# Editing a minibinder against UPF0102 protein CMO60_10795

The target is UPF0102 protein CMO60_10795 from Verrucomicrobiales.

Target sequence: MGQKRIWKLSHGMARVRSTVARFSPLLSSPYRLTNLEPREIGEIGERIGARYLQRLGWKVLYRNFRAPRGGEVDLVMRGGENLDLLVFVEVKTRTRRDFGRPLRAVNAEKQALIIRGATEWLRLLGRERRFDEPEDRRRRISWRYDVVEIVLEEGKNPDVNLVEEAF

Starting binder: MTKKEEARELLKEDIEMLEETIQDYQRAVKRSENGEEDDDEFDEFGFFDDDDRIDQALENIELSLDYIFLILNYLSQ

This is the structural model for those sequences.
Amino acid sequence: MGQKRIWKLSHGMARVRSTVARFSPLLSSPYRLTNLEPREIGEIGERIGARYLQRLGWKVLYRNFRAPRGGEVDLVMRGGENLDLLVFVEVKTRTRRDFGRPLRAVNAEKQALIIRGATEWLRLLGRERRFDEPEDRRRRISWRYDVVEIVLEEGKNPDVNLVEEAF
Amino acid sequence: MTKKEEARELLKEDIEMLEETIQDYQRAVKRSENGEEDDDEFDEFGFFDDDDRIDQALENIELSLDYIFLILNYLSQ
């Protein structure tokens, strides 16, 4: 069983549950964002974003994909209205320190990293099918790039905004 | 609606999500044990091998449980 076979449930479950409780005012827990490192804020956002997409009926195929030849994707999802799209999702999490600023598109350098990651995902997935690619038998995969923006504010439900086809 | 009634409605929805992720896990294990029996065409796109299918199904179960435990803890107070 390869190095990719890691049971991740036990690795961070307790820490994640404690942290997520801080961002649910329905559960009446106060939140303190000032004590979290940027990496921790990002991890919270990714889990919140993934749950939001699950509630739309989407399925998480992979979290935090880092391609061997470079590139990265926060979430690889099976999504769309008919669950027939491969959706590469960037999760942008912000706090009140940039309060009042408009949402910014993912910059070109970050878009390139995401597109490279998606390309590597598709290459790895399709490597065993290169010999079956006459045009009439070529597998037809539709994919797109979405952004989930999350605003975390202490004592409030996370504000989640899905931007379809963001780039 | 009271906060507890809202929490119970959220729990109902999250239990339905968990049930689906458990079914995905069961299918992934069956596929690994018996070879390819699932006709879902999308499964060819989303996983590298049978171990990856099982690992991702377990991650989806874990994600579905995150909020169920929060809600259950709230309701037990």

All structures and changes in binding described here are computed predictions, not measurements.

1. How does M17D/D66E compare with the starting binder, the first baseline? It ranks about the same, so neither edit is kept. In the binder's first helix, position 17 trades contact with target Q54 for a salt bridge to R51. In the second helix, E66 preserves the bridge to target R47 and adds a hydrogen bond to Y31. Contacts fade elsewhere, perhaps offsetting these gains.

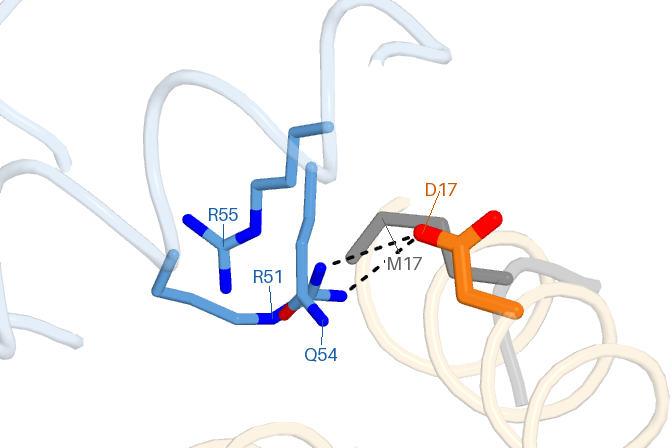
M17D beside target R51, Q54 and R55, with the old side chain gray, the new one orange and target residues blue. In every panel, a dashed line is a polar contact in that particular model; the text goes by what most predictions agree on, which may be fewer bonds.

2. What does F47P, in the loop between the binder's helices, do? The design ranks far higher and becomes the baseline. F47 only grazes target L125, and P47 is just lightly in touch with L61, Y62 and W121, so direct contacts explain little. Proline restricts the backbone and may favor a loop shape that fits better: the binder repositions, its F45 reaching target L85 and its D52 reaching Y62.

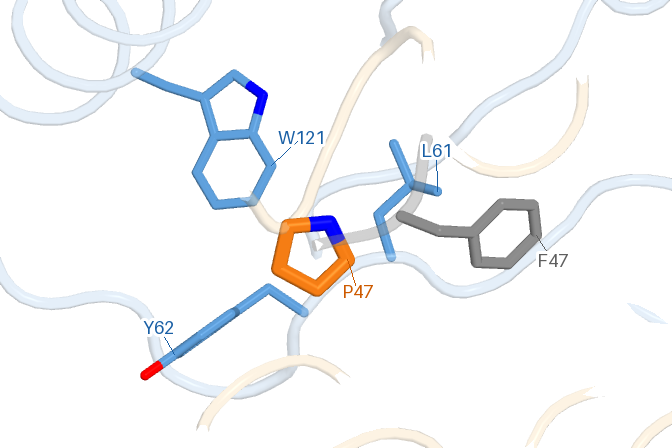
F47P with target L61, Y62 and W121.

3. What comes of N60Q in the second helix? It ranks higher and is carried forward. N60 hydrogen-bonds to the backbone of target V60, whereas the longer glutamine rests against V60 and bonds to Q54. The extra reach may seat the binder better, since its L10 and E13 also engage target R55.

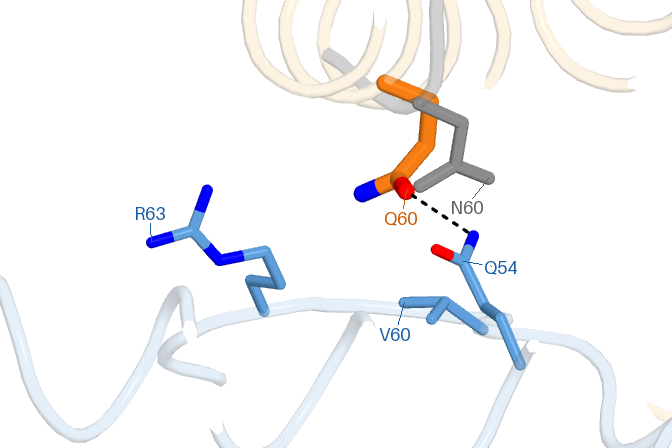
N60Q with target Q54, V60 and R63.

4. How does the loop take F45W/G46T? This design ranks far lower, and the baseline stands. Binder F45 lies against target R78, D84, L85 and L86, with a backbone hydrogen bond to W121. Tryptophan adds L61 and I141 but loses that bond, while T46 presses against L61 and W121, which glycine only brushes. Added bulk may distort the loop, though this pair cannot show which edit is responsible.

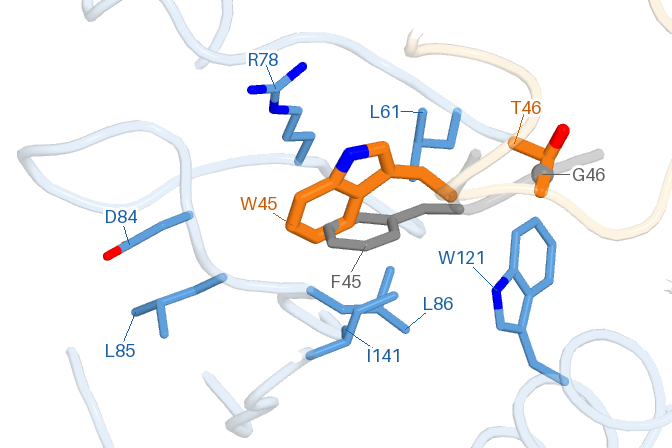
F45W/G46T among target L61, R78, D84, L85, L86, W121 and I141.

5. Does F42E, also in the loop, change the ranking? Yes, it ranks lower and is dropped. Neither side chain holds a lasting contact with the target here, so the cause is unclear. The effect may be indirect, as the binder moves and its D43 loses a salt bridge to target K59.

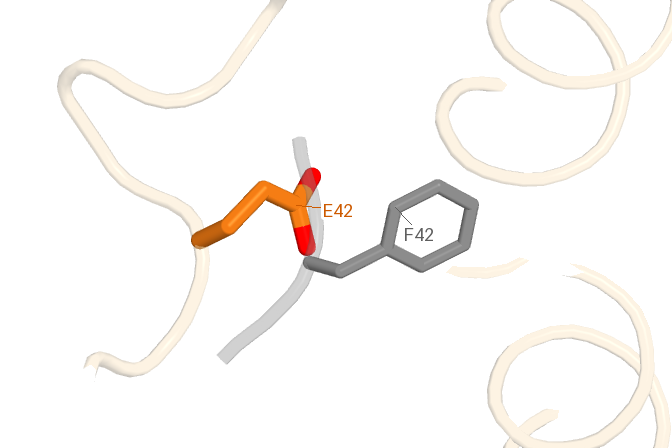
F42E, with no target residue near enough to draw.

6. What happens with G46T alone? The design falls far below the baseline, so this edit is enough for a large loss. Threonine makes only glancing contact with target L61, W121, L125 and R129, and binder F48 comes away from L125. The loop probably needs glycine's small size or its freedom to adopt unusual backbone angles.

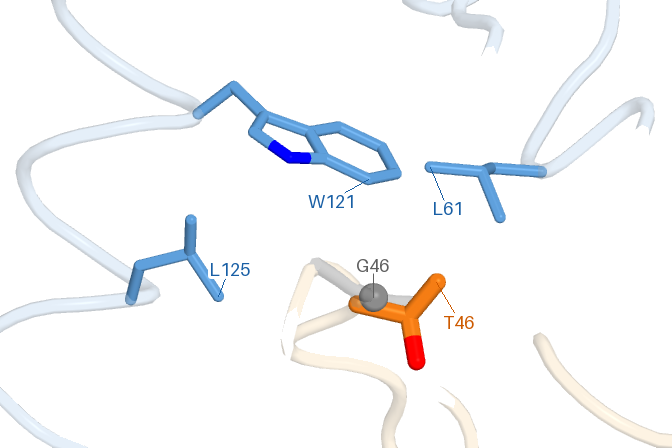
G46T near target L61, W121 and L125, with the old binder overlaid on the new pose.

7. Where does Y67W, in the second helix, place the design? It ranks lower and is set aside. The larger ring keeps tyrosine's contact with target R51 and adds I48. However, binder M17 leaves target Q54 and D43 leaves K59, suggesting that making room for tryptophan costs contacts elsewhere.

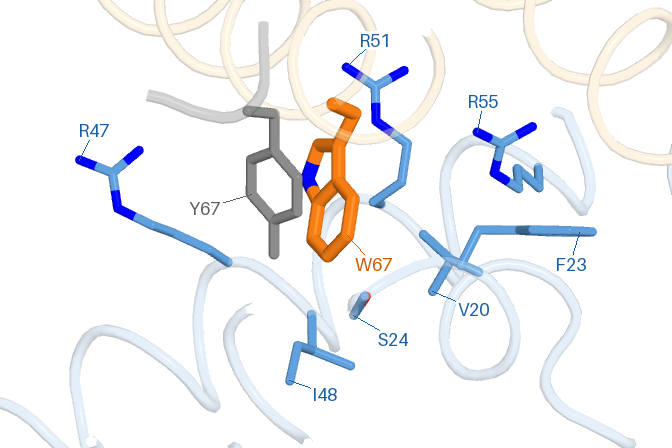
Y67W with nearby target residues, including R47, I48 and R51.

8. What is the effect of I71L, further along that helix? The ranking is essentially unchanged, and I71 stays. Neither of these similar hydrophobic residues touches the target consistently. The bridge from binder D43 to target K59 disappears here too, so its loss alone probably does not explain the earlier declines.

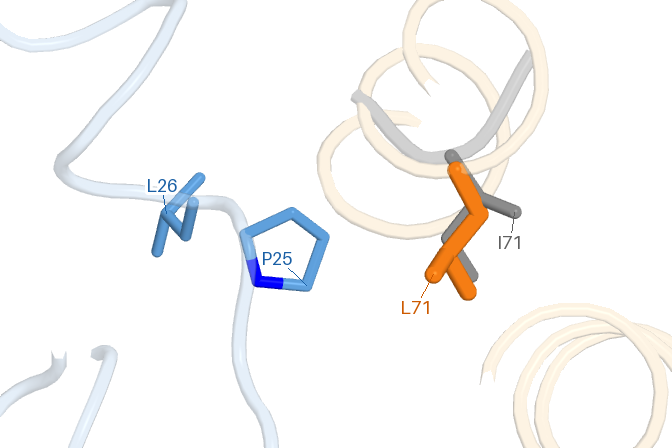
I71L near target P25 and L26.

9. How does L63D/Y67W fare? It ranks higher, and both edits enter the baseline. Binder L63 lies against target R47 and R51, leaving their positive charges without a partner at this position. Aspartate forms salt bridges with both and with target R63, while W67 again meets I48 and R51. Since Y67W alone ranks lower, the gain points to L63D, probably through charge complementarity, although L63D is not tested without the tryptophan.

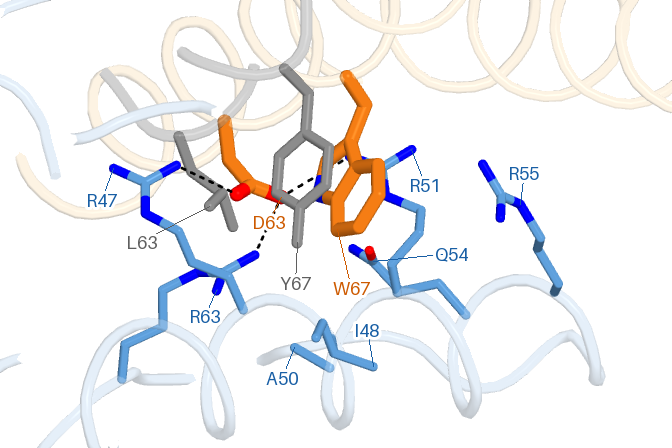
L63D/Y67W with target residues including R47, I48, R51 and R63.

10. What follows from E13P/D66G, one edit in each helix? The design ranks level with the baseline and is not adopted. P13 still touches target R55 but cannot form glutamate's salt bridge. G66 gives up the bridge to target R47 and just skims M13. Both new residues tend to destabilize helices, and the contacts do not explain why the pair is tolerated.

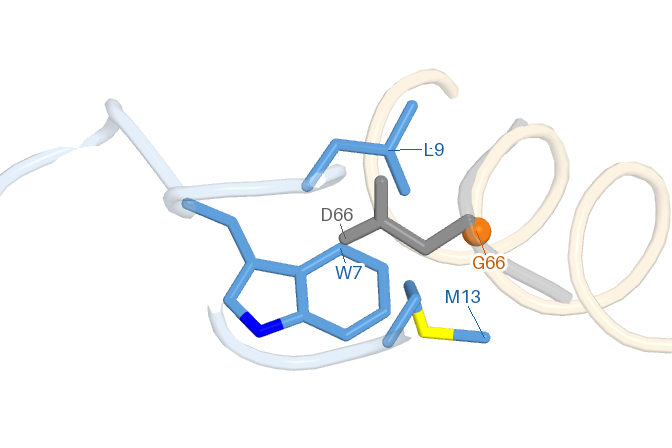
D66G with target W7, L9 and M13, the old binder overlaid on the new pose.

11. How does D43N/E44R in the loop compare? It ranks lower, leaving the baseline in place. Binder D43 touches target L61 and pairs with R78, while E44 pairs with R78 and R139. Neutral N43 scarcely reaches R78, and R44 puts a positive charge beside both arginines. Lost attraction and added repulsion probably hurt, but the two edits' shares cannot be separated.

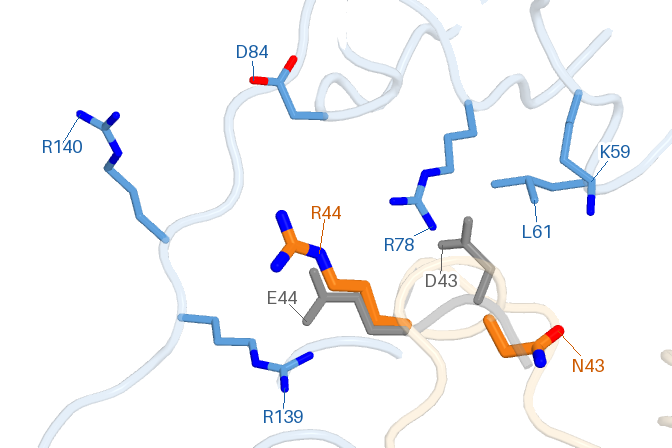
D43N/E44R with target residues including L61, R78 and R139.

12. What does D66E do by itself? The ranking holds steady, and D66 remains. The longer acid keeps the salt bridge to target R47, while binder D63 loses its own bridge to that arginine. Extra length appears to bring no net benefit.

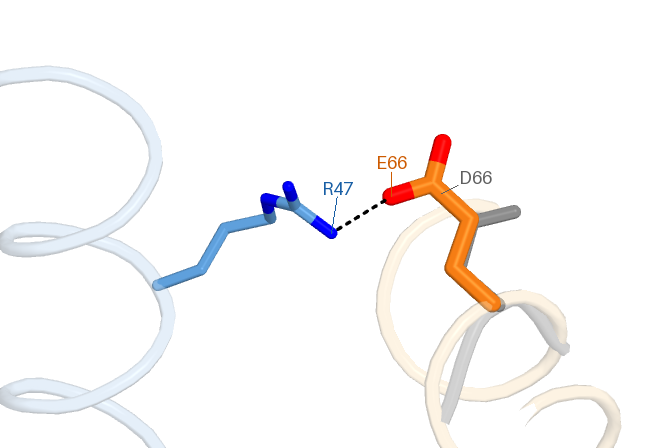
D66E beside target R47, with the old binder overlaid on the new pose.

13. What results from F48L in the loop? The design ranks lower, so phenylalanine stays. F48 covers target W121, L124, L125 and E128. Leucine keeps the hydrophobic partners but misses E128, and binder D52 loses its hydrogen bond to target Y62. A broad aromatic ring probably fills this patch better.

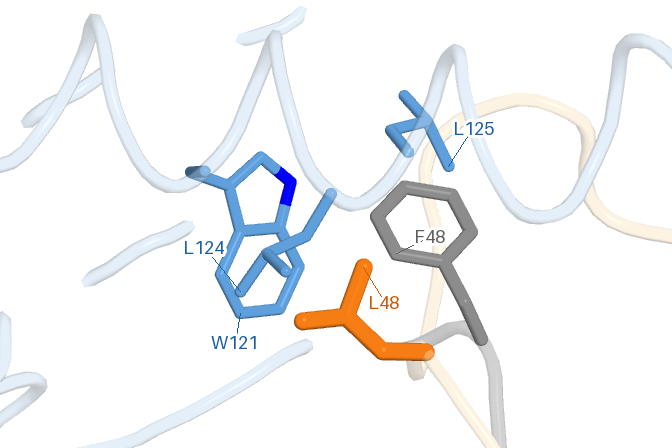
F48L with target W121, L124 and L125, the old binder overlaid on the new pose.

14. And Q60R in the second helix? It ranks below the baseline and is discarded. In the current baseline, Q60 sits against target V60 and hydrogen-bonds to R63. Arginine loses that bond and makes only faint contact with Q54 and V60. Its length and positive charge probably suit this arginine-rich surface poorly.

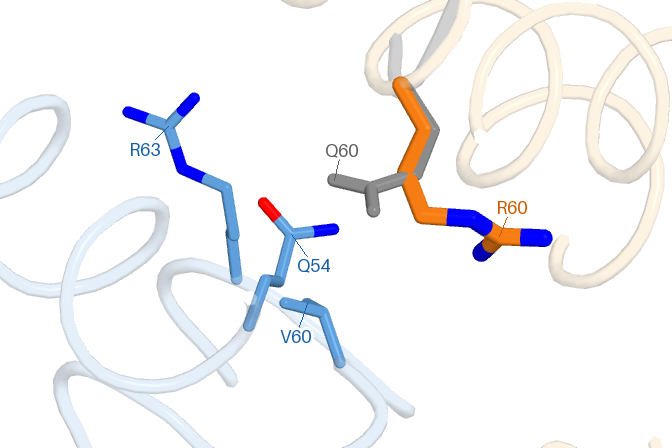
Q60R with target Q54, V60 and R63.

15. Where does D66Q land? It ranks about even with the baseline, which is retained. The neutral amide replaces the salt bridge to target R47 with a fleeting touch. Together with the glutamate and glycine variants, this suggests that the bridge contributes little.

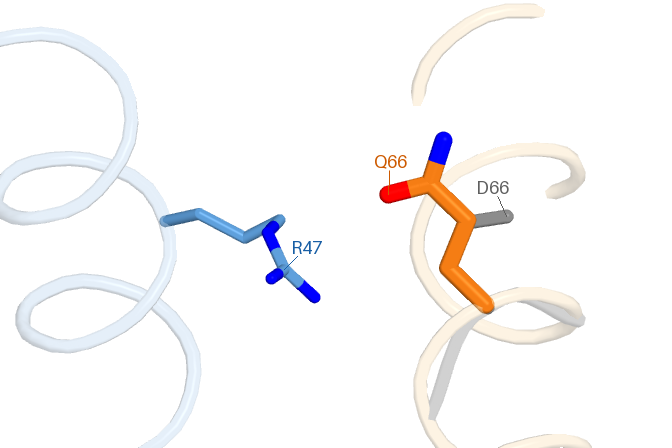
D66Q beside target R47, with the old binder overlaid on the new pose.

The best design overall is design 9, carrying F47P/N60Q/L63D/Y67W. It ranks far higher than the start, and its interface is predicted with confidence.

Final binder: MTKKEEARELLKEDIEMLEETIQDYQRAVKRSENGEEDDDEFDEFGPFDDDDRIDQALEQIEDSLDWIFLILNYLSQ

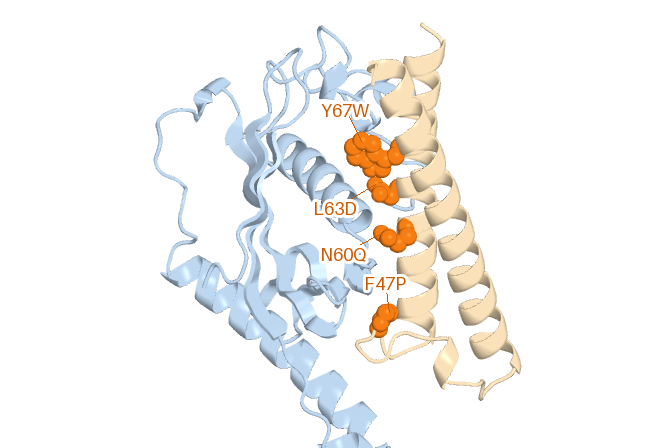
The final complex, with the target pale blue, the binder pale orange and side chains that differ from the start as orange spheres.

The predictions favor a binder that answers this target's arginines with acids and covers its hydrophobic patch with a well-shaped loop. In that loop, they favor G46 and P47 between F45, which meets target L85 and L86, and F48, which meets W121, L124 and L125. Acids at binder positions 43 and 44 face target R78 and R139. In the second helix, the preferred residues are a neutral, polar glutamine at 60 and an aspartate at 63, amid target R47, R51 and R63. The first helix adds modelled salt bridges from D14 to target R51 and R55 and from D24 to K59, though neither position is tested.

Binder position 66 is tolerant, position 71 accepts leucine, and W67 ranks well only alongside D63. The edits to avoid are threonine at 46, leucine at 48, glutamate at 42, and those that bring positive charge toward the target's arginines, as Q60R and D43N/E44R do.